Fitting a nanobody to a strand and helix surface of an SDR oxidoreductase

How can one binder satisfy the polar backbone of a strand, cover a helix face rich in alanine and valine, and accommodate the charges around both? This is the problem posed by a site on an SDR family oxidoreductase from the Terrabacteria group.

Target sequence: MRRQWACELGPHGVRVVTLRTGGIPESMPDVTETAPFRQQMTDATLLGRPATLADVGRVAAFVVSDHARTLTSTQVNISCGALVD

Starting nanobody: QVQLQESGGGLVQAGGSLRLSCAASGNTDSIDITGWYRQAPGKERELVASIFSDGSTDYADSVKGRFTISRDNAKNTVYLQMNSLKPEDTAVYYCAAIHIIPLDPYGSELLVISYWGQGTQVTVSS

The two are predicted to dock like this:
């Protein structure tokens, strides 16, 4: 899917990029039932903290700039090390 | 689909002010981030300021304290107030609308989609 979209849209100057977050505990309900999963996401990180929605937004704004112009048909790992490439 | 139209550019002396507008139409409810970008002659298009759906904002260090991004939801318009302009602010200014689509229920992979306006020229003379 990502590769097919990049092939179809590339000639029109459109890049296809996804962000791998490793999970965003901030987006989960802050209740007792989700606490183990939220903590598990945090514990999986190498930087000791998961990405926040603000982090996602800042990276997204950069990814669409010309400074990231070579990125297409790919995923960018912003998991704070929870996912190892 | 989202369409964007920038306006408000022009020629201004150093120290002056301009306000840029980015009017959005189409599927505007899908916009998660609106950003202002600029491209100076011979340079890449760089991020200047962002406004998020929750109203929070972020700025490049080079414009912090001089530029203010804001949004009028009733008009589907995002503004960039540019004060204390310098010759190095000379560029074509573009707005971009960014839509972030979760590809899974947990948000572990997010698709980033952007829409761009055609740009408005800002020229700051010394």
């Amino acid at each position: 899917m990502r590769r097919q979209w990049a092939c179809e849209l590339g000639p029109h100057g459109v890049r296809v990029v996804t962000l791998r977050t490793g999970g965003i505990p901030e987006s989960m309900p802050d209740v007792t039932e989700t606490a183990p999963f939220r903590q598990q996401m945090t514990d999986a990180t190498l930087l000791g903290r998961p990405a926040t929605l603000a982090d996602v937004g800042r990276v997204a704004a950069f990814v669409v700039s010309d400074h990231a112009r070579t990125l297409t048909s790919t995923q960018v790992n912003i998991s704070c090390g929870a996912l190892v490439d | 689909q989202v369409q964007l139209q920038e306006s408000g550019g022009g020629l201004v002396q150093a120290g002056g002010s301009l306000r840029l507008s980015c009017a959005a139409s189409g599927n505007t409810d899908s916009i998660d981030i609106t950003g202002w970008y600029r491209q100076a002659p011979g340079k890449e298009r760089e991020l200047v300021a962002s406004i998020f759906s929750d109203g929070s904002t972020d700025y490049a260090d080079s414009v912090k304290g001089r530029f203010t991004i804001s949004r009028d939801n009733a008009k589907n318009t995002v503004y960039l107030q540019m004060n204390s302009l310098k010759p190095e602010d000379t560029a074509v200014y573009y707005c971009a609308a960014i839509h972030i689509i979760p590809l899974d229920p947990y948000g572990s992979e997010l698709l980033v989609i952007s829409y761009w306006g055609q740009g408005t020229q800002v020229t700051v003379s010394s």

All structures and binding outcomes here come from computation, and none is measured. Residues are numbered sequentially along each chain, without an antibody numbering scheme. Target residues are marked as such, and all others belong to the nanobody. Each variant is built on and compared with the current lead, the best design so far.

1. What follows from Phe52 to Tyr in CDR2, with Ile100 to Tyr and Leu110 to Phe in CDR3? The variant ranks about level with the starting design, which stays the current lead. Tyr52 still rests against target Gly57. Tyr100 covers target Val56 and Ala60, which isoleucine only grazes, while position 110 loses target Val56, so gains and losses may cancel.

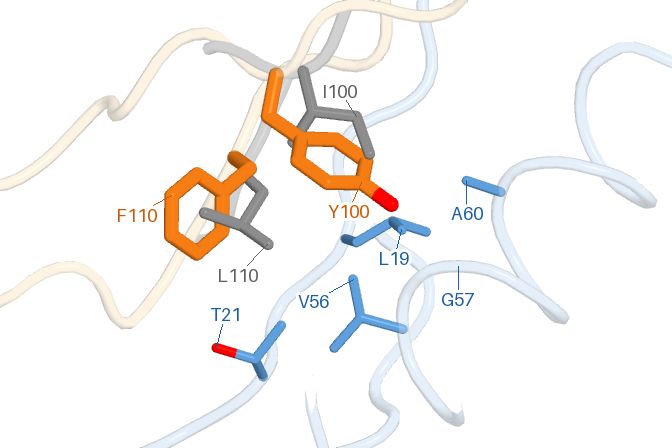
Leu110 to Phe and Ile100 to Tyr near target Leu19, Thr21, Val56 and Ala60, with old side chains gray, new ones orange and target residues blue. Each close-up shows one of several predicted models, with close polar atoms joined by dashes; only those that persist from model to model count as bonds in the text.

2. How does CDR3 take Ile100 to Val, Gly107 to Trp and Val112 to Ile? This combination ranks lower. Trp107 reaches target Ile24, Ser27 and Leu53, Ile112 adds contact with target Val17, and Val100 only brushes the helix. However, Glu109 loses its salt bridge to target Arg2 and hydrogen bond to target Thr18, which may outweigh the added packing.

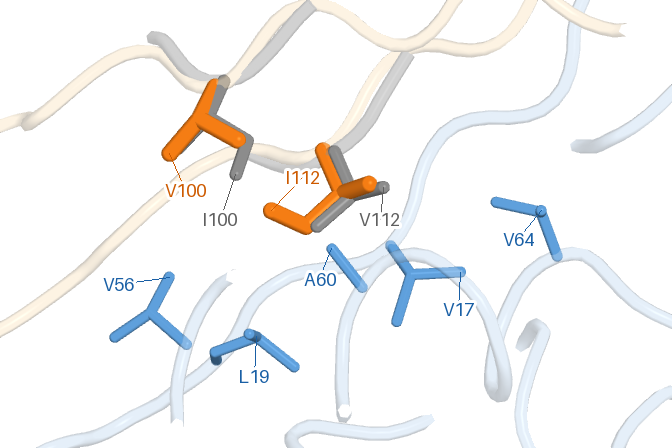
Val112 to Ile and Ile100 to Val beside target Val17, Leu19, Val56 and Ala60.

3. What about Ile33 to Gln, Phe52 to Thr and Glu109 to Thr, one in each CDR? The result ranks lower. Gln33 gains a hydrogen bond to the backbone of target Gly57, but Thr52 has no stable contact. Short, neutral Thr109 gives up the bonds to target Arg2 and Thr18. Either loss could contribute.

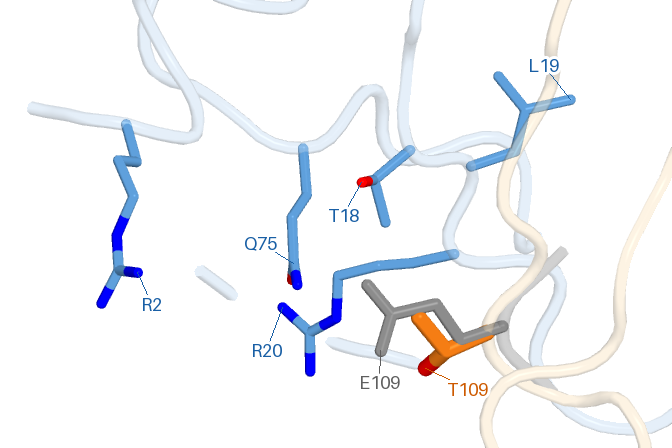
Glu109 to Thr near target Arg2, Thr18 and Arg20.

4. Where do Phe52 to Leu, Leu110 to Arg and Leu111 to Phe leave the design? It ranks lower than the current lead. Position 52 shifts from target Gly57 to Ala54. Arg110 hydrogen-bonds to target Thr21 but leaves target Val56, and Phe111 keeps target Trp5 but loses target Thr18. The salt bridge from Arg45 to target Asp66 also goes, so no single cause stands out.

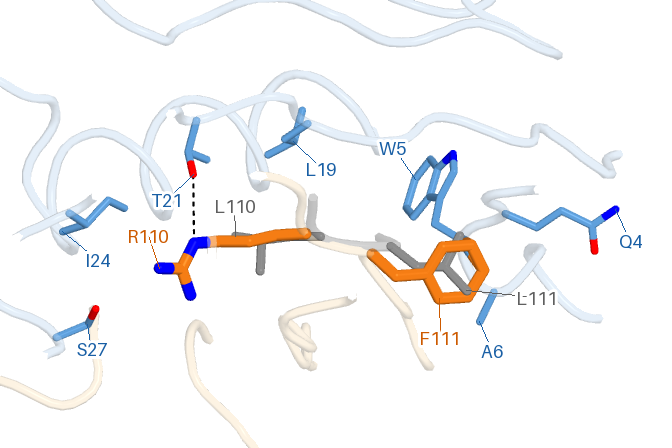
Leu110 to Arg and Leu111 to Phe with target Trp5, Leu19 and Thr21.

5. What comes of Ile33 to Val, Ser50 to Arg and Ser108 to Thr? The variant ranks far lower, and its placement on the target is too uncertain to read contacts. In the current lead, Ser50 of CDR2 lies just against target Ala61, and Ser108 pairs its backbone with target Thr21. Added bulk at either spot might interfere.

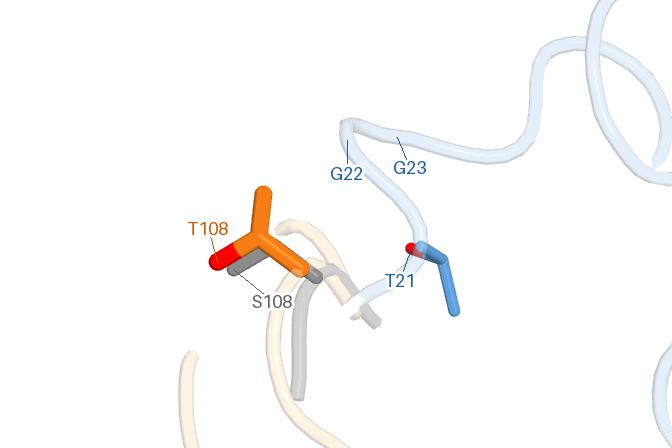
Ser108 to Thr by target Thr21, Gly22 and Gly23.

6. How do Ile33 to Thr, Ile100 to Tyr and Ser108 to Gly fare? Together they rank higher, and all three enter the current lead. Thr33 eases away from target Gly57, Tyr100 covers target Val56 and Ala60, and Gly108 adds backbone hydrogen bonding to target Thr21. Fuller packing or a more flexible loop may help, though neither is isolated. Asp54 now lies near the like charge of target Glu26.

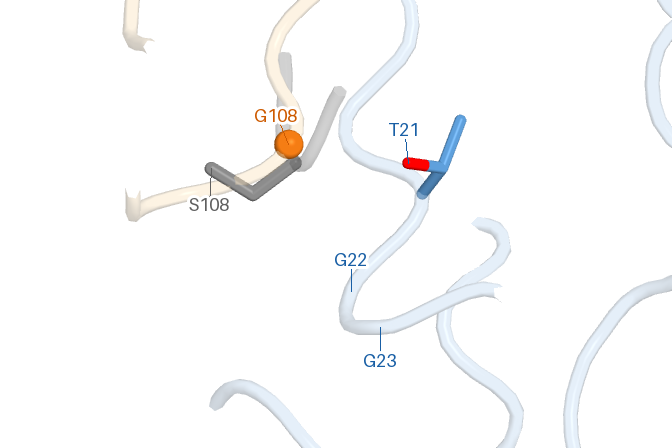
Ser108 to Gly by target Thr21, Gly22 and Gly23.

7. What does Ile98 to Tyr do alone, at the base of CDR3? It sends the design far lower in rank. Both side chains touch target Ala60, Ala61 and Val64. Yet Val112 loses its backbone bond to target Val17, Trp116 leaves target Val64, and Arg45 loses its salt bridge. The ring is probably too large to sit on this helix without displacing its neighbours.

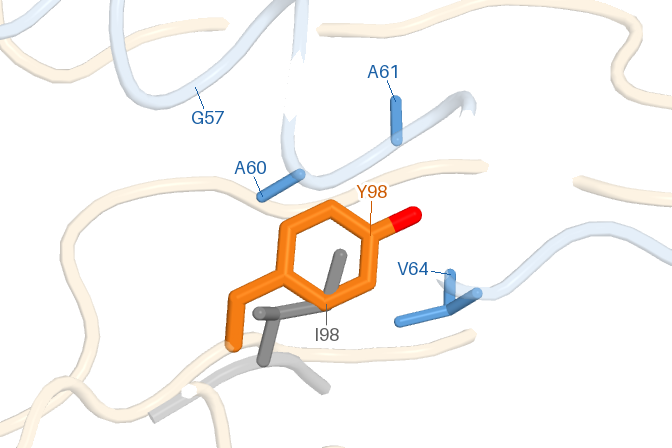
Ile98 to Tyr against target Ala60, Ala61 and Val64.

8. Does Phe52 to Tyr matter by itself? The rank is essentially unchanged, and Phe52 stays. Either ring lies across target Ala54, Gly57 and Arg58, so the hydroxyl appears to add little.

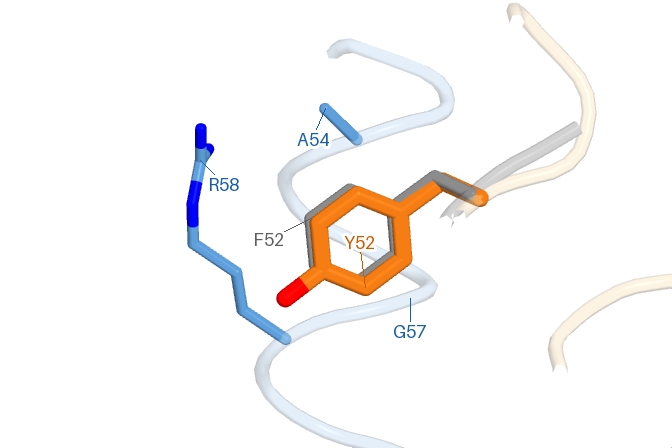
Phe52 to Tyr over target Ala54, Gly57 and Arg58.

9. What does Asp54 to Asn do in CDR2? This variant ranks higher and becomes the current lead. Aspartate puts a negative charge beside target Glu26, whereas asparagine hydrogen-bonds to it and also contacts target Leu53. The similarly sized amide likely turns repulsion into attraction.

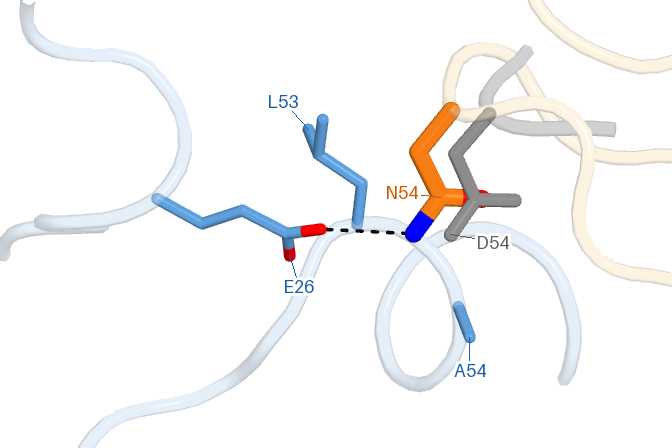
Asp54 to Asn near target Glu26 and Leu53.

10. How does Tyr100 to Leu compare? The two rank about equally, and Tyr100 is kept. Leucine only skims target Val56 and Ala60, which tyrosine covers, while Val112 gains target Val63. Close aromatic packing at position 100 therefore seems dispensable.

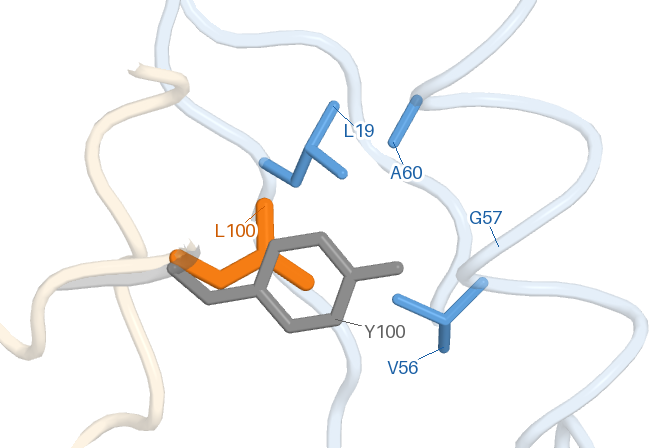
Tyr100 to Leu near target Leu19, Val56 and Ala60.

11. What happens with Phe52 to Trp, Leu111 to Phe and Val112 to Thr? The design ranks far lower, with no reliable bound arrangement predicted. In the current lead, Leu111 and Val112 lie along the target strand at Thr18 and Leu19. Larger rings, or a hydroxyl against that leucine, could disturb the fit, but the cause is unresolved.

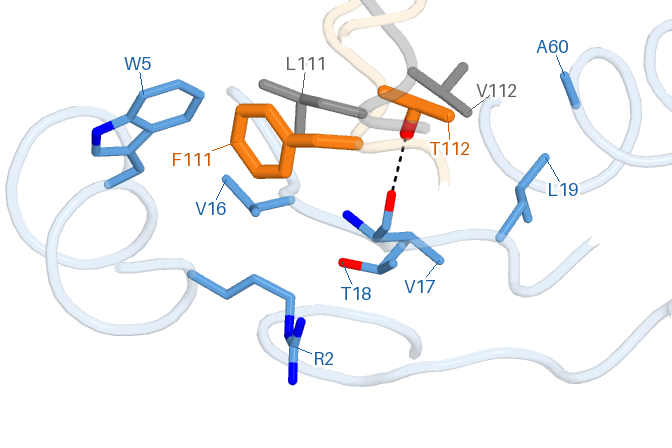
Leu111 to Phe and Val112 to Thr near target Trp5, Val17, Thr18 and Leu19.

12. And Leu103 to Phe, Gly108 to Ala and Leu110 to Phe, all in CDR3? The trio ranks higher and is carried forward. Position 103 trades target Trp5 for target Arg2 and Thr18. Ala108 touches target Gly22 and extends backbone pairing to it, while Phe110 keeps leucine's contacts with target Leu19 and Thr21. The longer pairing and the new ring contacts are plausible contributors, but cannot be separated.

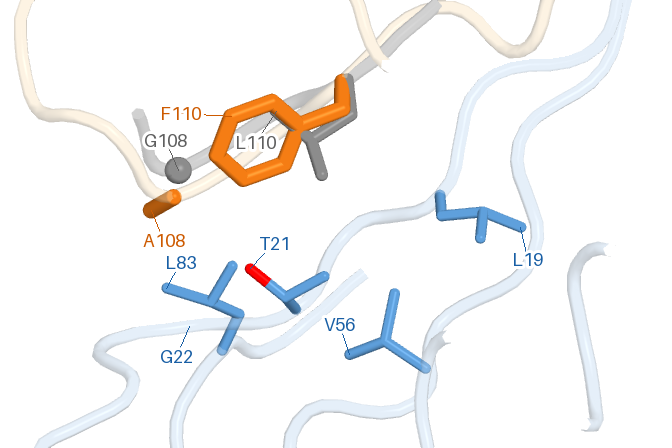
Gly108 to Ala and Leu110 to Phe along target Leu19, Thr21 and Gly22.

13. What is the effect of Ile98 to Tyr, Glu109 to Gln and Val112 to Met? They leave the variant ranked far lower. Gln109 hydrogen-bonds to target Arg20 but gives up target Arg2 and Thr18. Met112 keeps its backbone bond while its side chain moves from target Leu19 to the helix. Tyr98 retains its helix contacts but is costly alone in variant 7, so the others' share is uncertain.

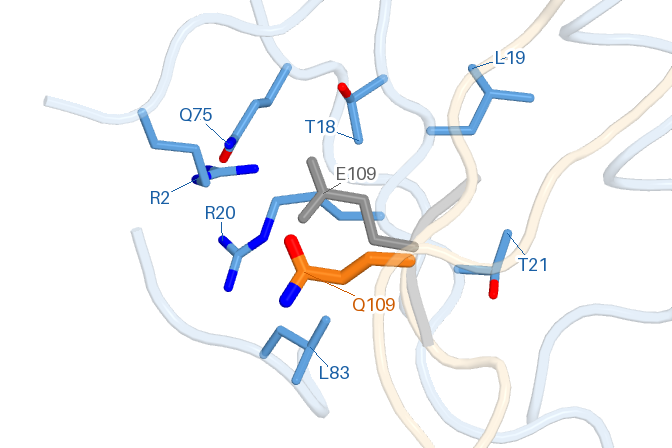
Glu109 to Gln among target Arg2, Thr18 and Arg20.

14. Where do Phe103 to Met, Glu109 to Tyr and Phe110 to Asn place the design? It falls far lower in rank. Met103 moves to target Trp5, and Tyr109 meets target Arg20 and Leu83, so both positions abandon target Arg2 and Thr18. Asn110 exchanges packing against target Thr21 for a hydrogen bond. The new contacts apparently cannot replace the salt bridge and aromatic packing.

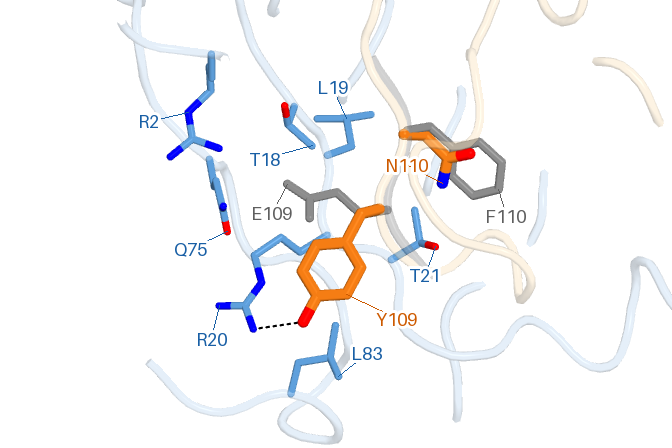
Glu109 to Tyr and Phe110 to Asn near target Arg2, Arg20, Thr21 and Leu83.

15. What does Glu109 to Arg do alone? This single substitution ranks far lower. The bonds to target Arg2 and Thr18 vanish, a positive charge sits beside target Arg20, and Ala108 loses its backbone bond to target Gly22. This is the clearest sign that the arginine-flanked spot prefers an acid.

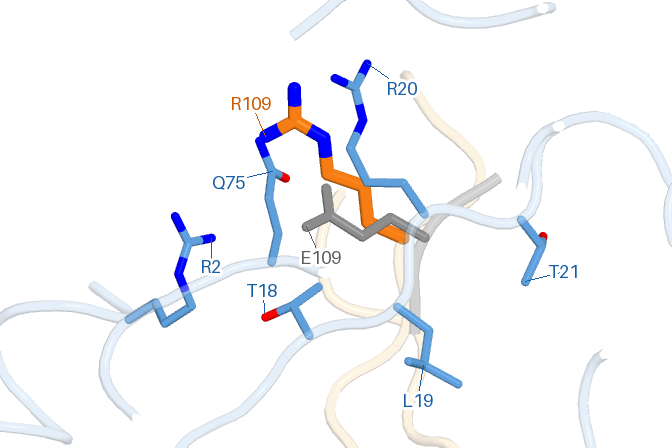
Glu109 to Arg among target Arg2, Thr18 and Arg20.

16. How do Ser53 to Gly in CDR2, Phe103 to Gly and Phe110 to Pro fare? The variant ranks far lower. Neither glycine holds a lasting contact. Proline lacks a backbone NH, and the bond from position 110 to target Leu19 disappears, as does the pairing of Ala108 with target Thr21 and Gly22. Disrupted strand pairing is a likely contributor.

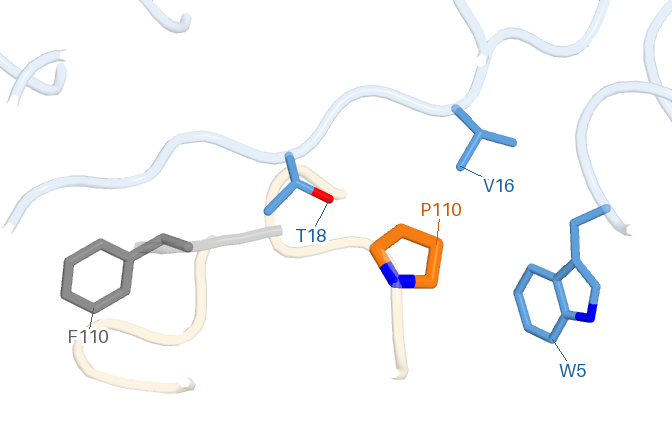
Phe110 to Pro near target Trp5, Val16 and Thr18, with the old binder overlaid on the new pose.

The best design overall is variant 12, which ranks far higher than the start and has a confidently predicted interface. Relative to the start, it carries Ile33 to Thr, Asp54 to Asn, Ile100 to Tyr, Leu103 to Phe, Ser108 to Ala and Leu110 to Phe.

Final nanobody: QVQLQESGGGLVQAGGSLRLSCAASGNTDSIDTTGWYRQAPGKERELVASIFSNGSTDYADSVKGRFTISRDNAKNTVYLQMNSLKPEDTAVYYCAAIHYIPFDPYGAEFLVISYWGQGTQVTVSS

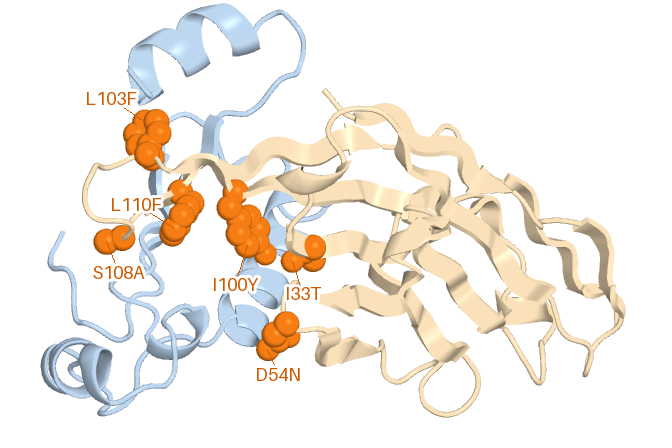
The final complex, with the target pale blue, the nanobody pale orange and side chains that differ from the start as orange spheres.

The predictions favor a CDR3 that pairs its backbone with the target strand and adjoining loop: Val112 with target Val17, Phe110 with target Leu19, and Ala108 with target Thr21 and Gly22. The higher-ranked designs have glycine or alanine at 108, leucine or phenylalanine at 103 and 110, and keep Leu111 and Val112.

On the target helix, they favor compact, nonpolar Ile98, accept phenylalanine or tyrosine at 52, and allow tyrosine or leucine at 100. Framework Tyr37, Leu47 and Trp116 complete this face. Around it, they favor Glu109 by target Arg2 and Arg20, and a neutral hydrogen-bond donor at 54 facing target Glu26. Salt bridges from Asp58 to target Arg58 and from Glu44 to target Arg69 persist, though no substitution tests them.

The clearest things to avoid are a bulky ring at 98, a positive charge at 109 and a negative charge at 54. Neutral residues at 109, and proline or polar residues at 110, also look unfavorable, although that evidence comes only from combined substitutions.